Designing a minibinder against a transglycosylase SLT domain-containing protein

The target is a transglycosylase SLT domain-containing protein from Xanthomonadaceae.

Target sequence: MIPGLELMACQDLAVPIEVMEHVVRVESSLNPYAIGITGARLSRQPRSLDEAVATAAKLEREGYNFSLGLAQVNRHNLAAQGLSTYEDAFAVCPNVAAGARILADCLVRAGGDLDRALSCYYSGDFTRGFRDGYVQKVRRSMDAGAEAGPPPATRTGGSDPDAPFIPRVSGPRAPPSPSAGADGDPALVF

Starting binder sequence: MKKYKKKLKKLYKKAKKGKLTKKEYQKEFKEFIENRSLFSQEEYHTFFRYFLEMMKLLKKQKR

Backbone model:
Amino acid sequence: MIPGLELMACQDLAVPIEVMEHVVRVESSLNPYAIGITGARLSRQPRSLDEAVATAAKLEREGYNFSLGLAQVNRHNLAAQGLSTYEDAFAVCPNVAAGARILADCLVRAGGDLDRALSCYYSGDFTRGFRDGYVQKVRRSMDAGAEAGPPPATRTGGSDPDAPFIPRVSGPRAPPSPSAGADGDPALVF
Amino acid sequence: MKKYKKKLKKLYKKAKKGKLTKKEYQKEFKEFIENRSLFSQEEYHTFFRYFLEMMKLLKKQKR
Repeated sequence: MIPGLELMACQDLAVPIEVMEHVVRVESSLNPYAIGITGARLSRQPRSLDEAVATAAKLEREGYNFSLGLAQVNRHNLAAQGLSTYEDAFAVCPNVAAGARILADCLVRAGGDLDRALSCYYSGDFTRGFRDGYVQKVRRSMDAGAEAGPPPATRTGGSDPDAPFIPRVSGPRAPPSPSAGADGDPALVF
Repeated sequence: MKKYKKKLKKLYKKAKKGKLTKKEYQKEFKEFIENRSLFSQEEYHTFFRYFLEMMKLLKKQKR
């Protein structure tokens, strides 16, 4: 299954696929197993569902803040979006639909302004997404790729033979901060 | 939904003439999003595009 083709077939999205496709491209490079960690990096991205689930479970046990899948849905928003397991969170259409619902909420909060909504999606506020270049990156993708065909099929690598390999985490390990997230964590902070 | 499409076309003409206020747009957009279940997917996405175009027009109307 080519993830980009499956993405185009997702039904009942709160934000049209014409927009969500570009959010997904920017968020995960179309890797359905992508994991983004606040303040840290994996040594490599998971290559299979088994690796992704094992990695997410490890990151949760170790107290990291992280986001999952094509639309990079934050772990703290999974329950609200009906993603009850990590397997559900990495599923193509459930993940993208969750991202679309989050972006739709941001659109309402942004008064229907997509650029401000993209900043809200990125960081929960209407400023950091512009300052950090996220909004511009999504808009460039939309402007360049409006007539583009399906994304290339470049994802699933070979599988591990026996047990999932869990990539190493590098970068500063932030200790738990009592003051972190004074404004609720945005759905898709990176 | 012929009736809603006519409403959107009227709003769009209002935006082109510079007569659609930002507050009026925001109210209509919020209602549209909240009533997503009333539309087929194709209708919803078509109407969504109308709203995106109206916002582009509103952004151009600084004087």

All structures and binding outcomes here come from prediction, and none has been measured.

The first variant carries the swap H45M, in binder helix 3, and is predicted to be neutral. Histidine lies against target P16 and hydrogen-bonds to the backbone of target L13. Methionine keeps only the P16 contact, which suggests that the hydrogen bond adds little. The starting design remains the incumbent, the best design so far and the basis for the next swap.

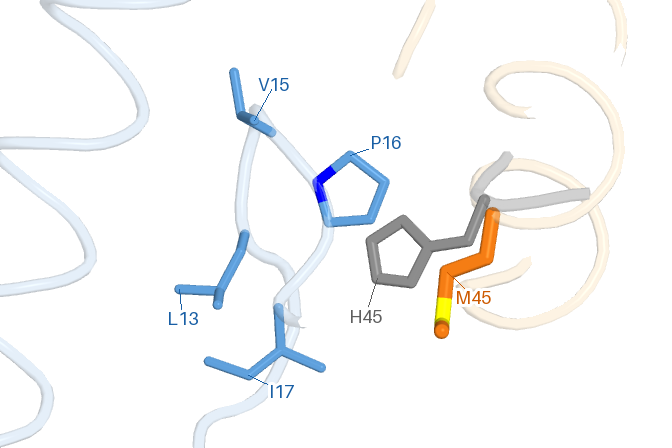
Binder swap H45M, with the old side chain in gray, the new one in orange and target L13, V15, P16 and I17 in blue. Dashes in these pictures mark polar contacts in a single prediction; some don't hold up in repeat predictions, and the text doesn't count them.

With K59V, near the end of helix 3, predicted binding is much weaker. Lysine forms salt bridges with target D113 and D115, whereas the short, uncharged valine makes no lasting contact. Binder R36 also loses its hydrogen bond to the backbone of target D12. The acidic pair appears to need a positive charge with enough reach.

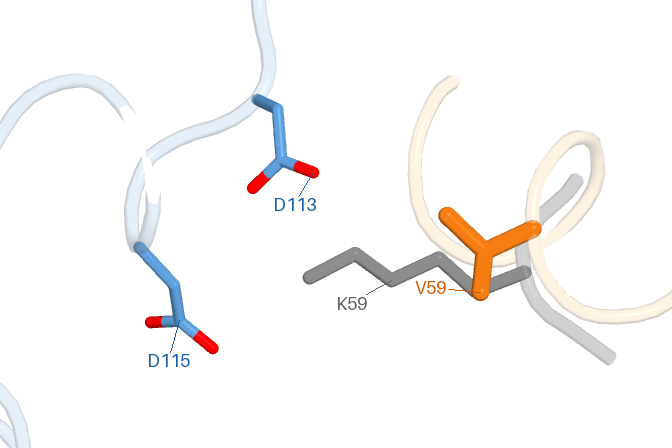
Binder swap K59V beside target D113 and D115.

F29Y, in helix 2, ranks far lower than the incumbent. Either ring rests on target L107 and G112, but with tyrosine, binder K30 parts from target V108 and binder F48 from target V15. The added hydroxyl may fit poorly in this largely nonpolar spot and disturb the surrounding packing.

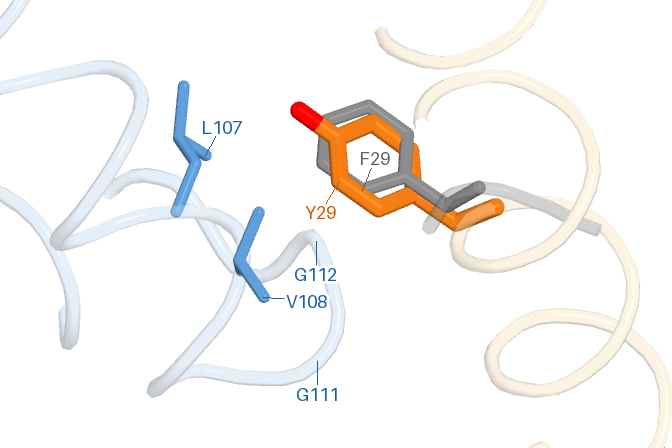
Binder swap F29Y with target L107, V108, G111 and G112.

Swapping in F48M, in helix 3, makes the modelled interaction much weaker. Phenylalanine spans target V15, P16 and L107, and methionine no longer touches L107. Binder Q41 and R49 pick up contacts, but K30, R36 and Q41 lose others. A broad, rigid ring probably bridges these two stretches of the target better than a flexible chain does.

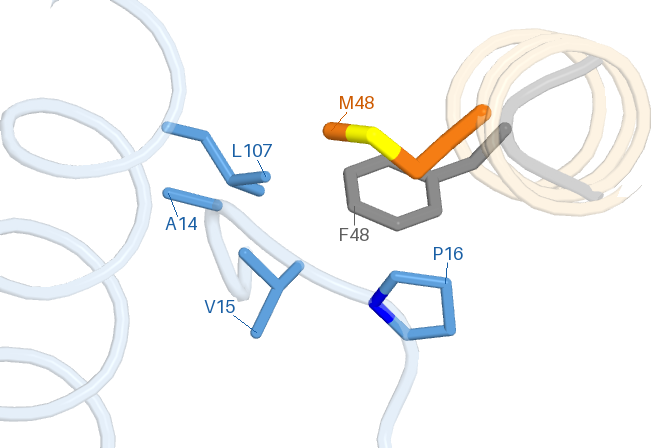
Binder swap F48M with target A14, V15, P16 and L107.

The helix 3 swap M55Y is predicted to be deleterious. Methionine touches target D113, while tyrosine instead lies against target D115 and R139 and hydrogen-bonds to D115. Contacts along helix 2 also rearrange, and binder Y25 loses both its packing and its hydrogen bond at target G112. Accommodating the larger ring seems to cost more than its new contacts return.

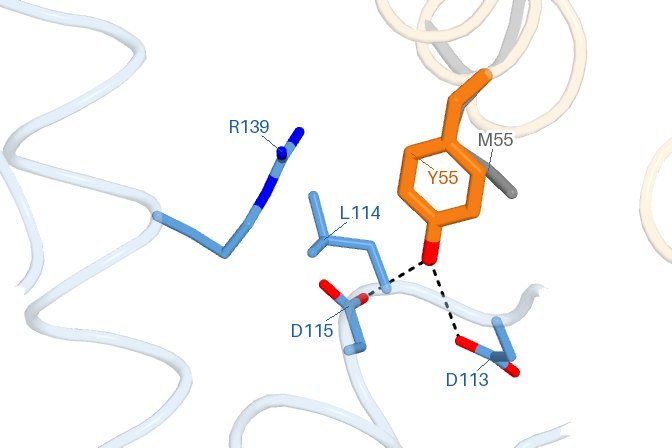
Binder swap M55Y, with the old binder laid onto the new pose, near target D113, L114, D115 and R139.

With Q26A, in helix 2, predicted affinity is higher. Both glutamine and alanine sit against target G111, so the contacts do not explain the gain. Alanine favors helices, and its small methyl group may suit a close approach to the glycine backbone. This variant becomes the incumbent, and A26 is carried forward.

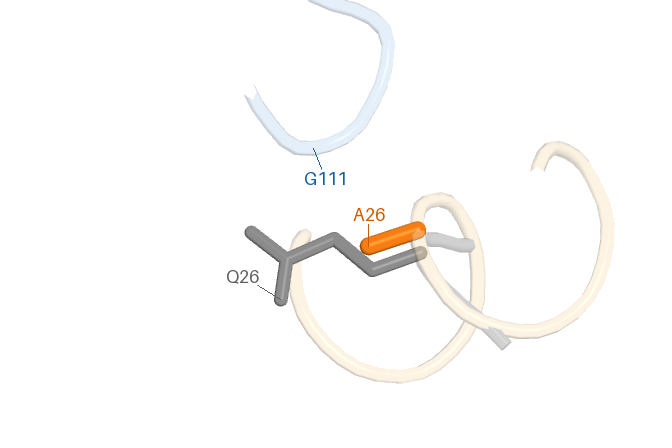
Binder swap Q26A beside target G111.

Q41E, in helix 3, ranks about level with the new incumbent. Glutamate still touches target Q11 and bonds to the backbone of target D12, but it gives up a hydrogen bond to Q11 and brings a negative charge near that of D12. Binder R36 and F48 also lose contact with target A14 and V15, respectively. These apparent drawbacks barely register, but the swap is not kept.

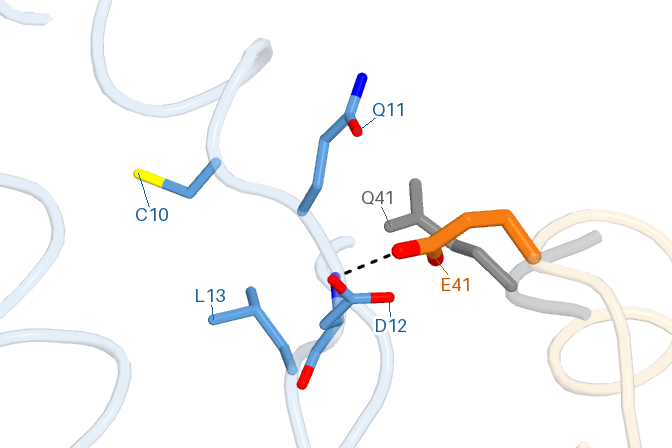
Binder swap Q41E with target C10, Q11, D12 and L13.

The modelled interaction gets weaker with Y44Q, also in helix 3. Tyrosine covers target A14 and hydrogen-bonds to its backbone, whereas glutamine only grazes target D12 and L13. Although glutamine can form hydrogen bonds too, it probably lacks the reach and flat surface that this loop calls for.

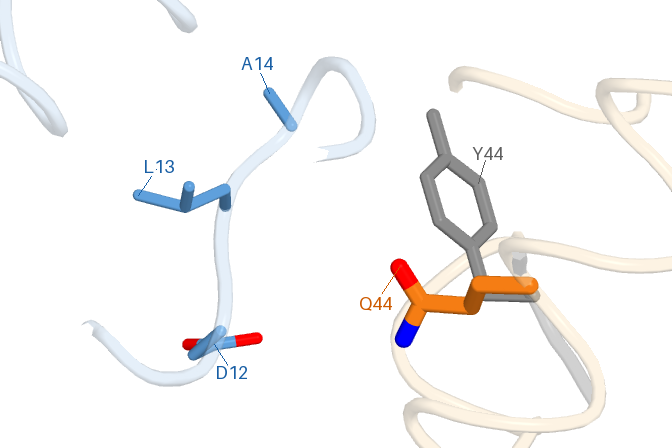
Binder swap Y44Q with target D12, L13 and A14.

For Y25D, in helix 2, predicted affinity is lower. Tyrosine lies on target G112 and bonds to its backbone, while aspartate merely brushes target G111. Added packing by binder M55 and K59 on the same loop does not make up the difference. Glycine leaves the backbone exposed, which plausibly suits a flat ring tipped with a hydroxyl.

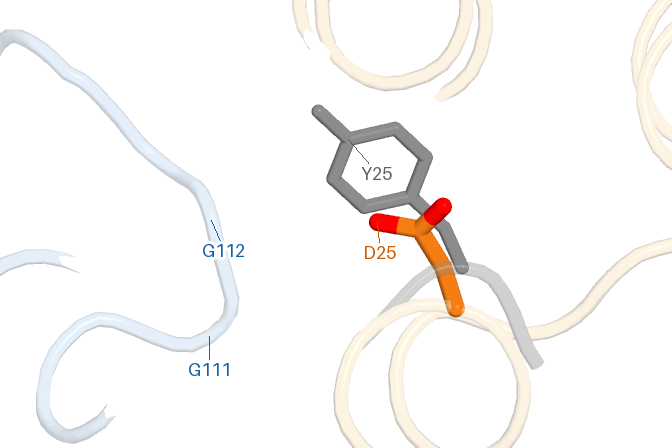
Binder swap Y25D beside target G111 and G112.

F29S, in helix 2, leaves predicted binding about unchanged. The ring's packing against target L107 and G112 gives way to faint contact with target G111 and G112, but binder I33 now reaches target L107 and may compensate. Read alongside F29Y, this suggests that the position tolerates losing bulk better than gaining it. The incumbent keeps F29.

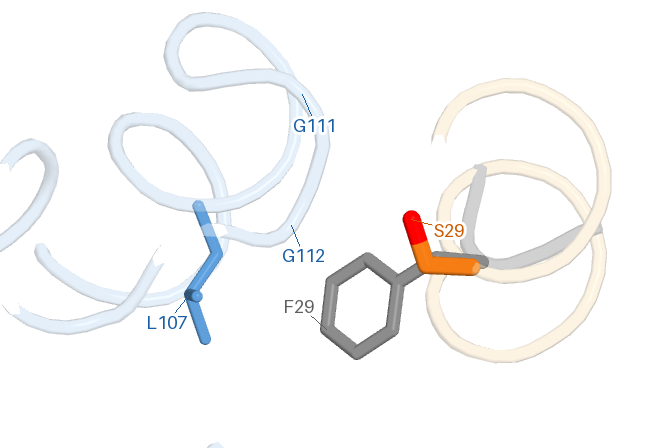
Binder swap F29S with target L107, G111 and G112.

The variant with F48Y, in helix 3, ranks far lower. Where phenylalanine touches target V15, P16 and L107, tyrosine retains only P16. A hydroxyl is costly to bury without a hydrogen-bonding partner, so it likely keeps the ring from settling into this hydrophobic patch.

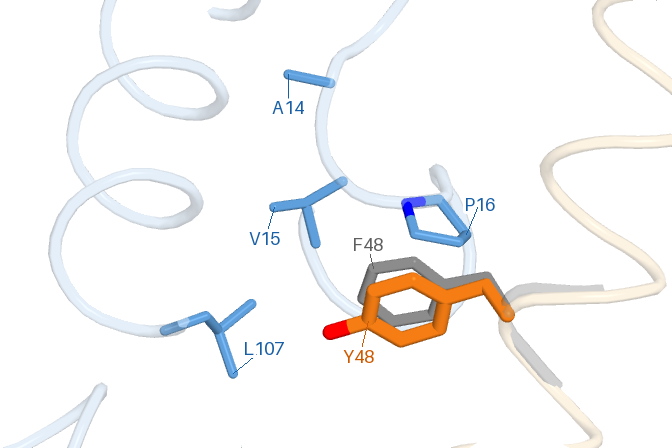
Binder swap F48Y with target A14, V15, P16 and L107.

K30W, in helix 2, is predicted to be strongly deleterious. Lysine rests against target V108, presumably through the nonpolar part of its chain. With tryptophan, the binder cannot be placed reliably on the target, so there are no new contacts to interpret. The indole may be too bulky, but that is conjecture.

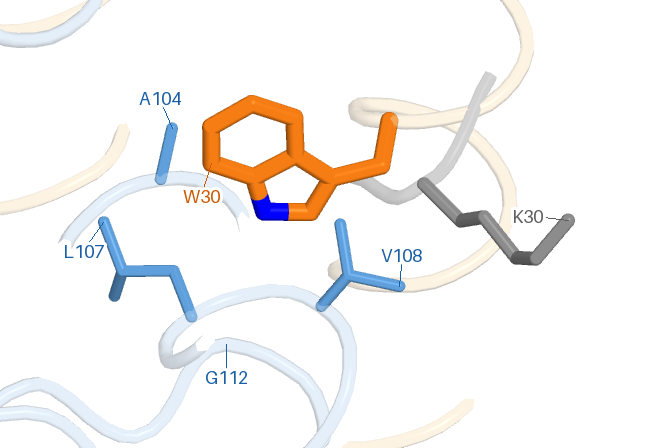
Binder swap K30W with target A104, L107, V108 and G112.

With H45S, in helix 3, the modelled interaction gets stronger. In this incumbent histidine touches only target P16, and serine does the same. Elsewhere, binder R36 gains packing against target L13, while binder R49 loses its salt bridge to target E18. A smaller side chain may let the binder settle better on the loop, though the contacts leave the cause uncertain. The incumbent now carries both A26 and S45.

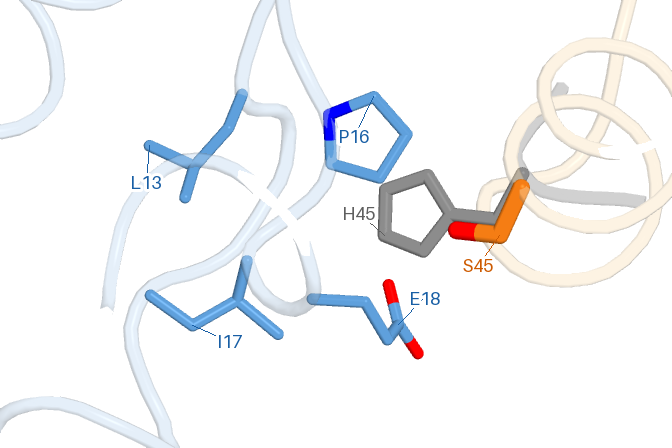
Binder swap H45S with target L13, P16, I17 and E18.

At the same position, S45N is predicted to be neutral. Asparagine keeps the contact with target P16, and the salt bridge from binder R49 to target E18 returns. Binder Q41 shifts its contacts along the loop, and binder Y44 loses touch with target P16. Either small polar residue seems acceptable, and the salt bridge does not appear decisive. S45 stays.

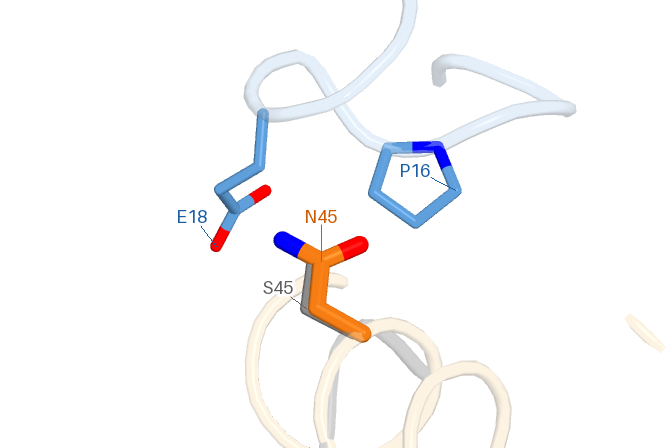
Binder swap S45N beside target P16 and E18.

Predicted affinity hardly moves with K56E, in helix 3. Lysine scarcely reaches target R139, whereas glutamate forms a salt bridge with it. Charged groups must shed some water to pair, which may cancel the attraction gained here. The incumbent retains K56.

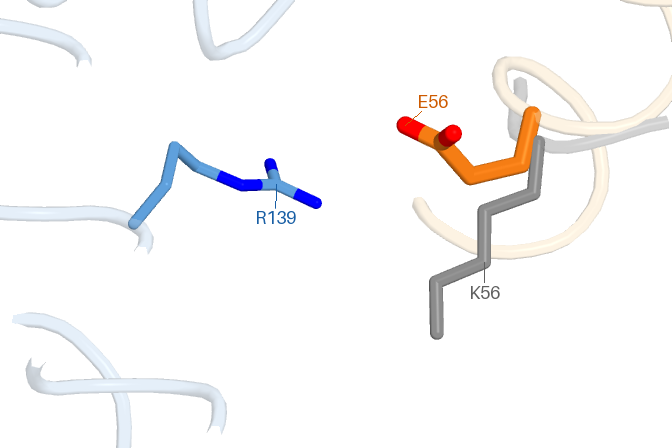
Binder swap K56E beside target R139.

F48Y, now made in helix 3 of the incumbent that carries S45, ranks lower. Tyrosine keeps target P16 and reaches target V19, but leaves target V15 and L107. Binder S45 gains a hydrogen bond to target E18, and binder R36 moves its backbone hydrogen bond from target D12 to L13. The penalty is milder than before, perhaps because of these new contacts, yet the hydroxyl again seems to draw the ring off its hydrophobic patch.

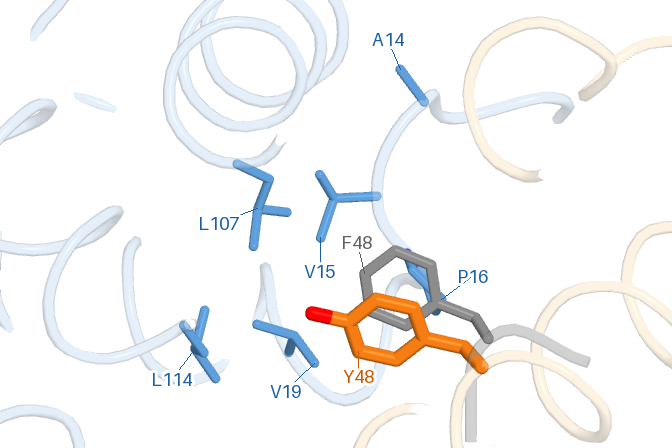
Binder swap F48Y with target A14, V15, P16, V19, L107 and L114.

The best design overall combines Q26A and H45S. It ranks far higher than the starting design, and its interface is predicted with confidence.

Final binder sequence: MKKYKKKLKKLYKKAKKGKLTKKEYAKEFKEFIENRSLFSQEEYSTFFRYFLEMMKLLKKQKR

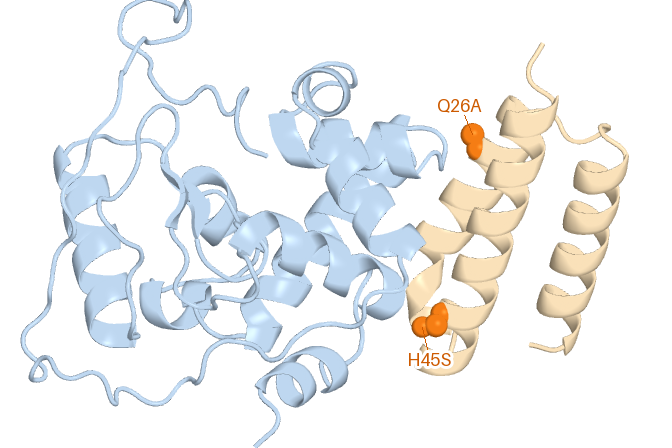
The whole final complex, with the target in pale blue, the binder in pale orange and the side chains changed by Q26A and H45S as orange spheres.

The predictions favor a binder that holds two stretches of this target at once, Q11 to P16 and L107 to D115. Binder position 48 joins them and does best with phenylalanine, a nonpolar ring across target V15, P16 and L107. Tyrosines at binder positions 25 and 44 pack against the loops and bond to the backbone at target G112 and A14, respectively. A long, positive side chain at binder position 59 pairs with target D113 and D115.

Around these anchors, the predictions favor small residues: alanine at binder position 26, facing target G111, and serine or asparagine at 45, facing target P16. Binder position 29 accepts phenylalanine or serine, and salt bridges to target E18 or R139 bring no clear predicted gain. The binder changes to avoid are larger aromatic side chains at 29, 30 and 55, a hydroxyl or a flexible chain at 48, shorter polar residues at 25 and 44, and loss of the lysine at 59.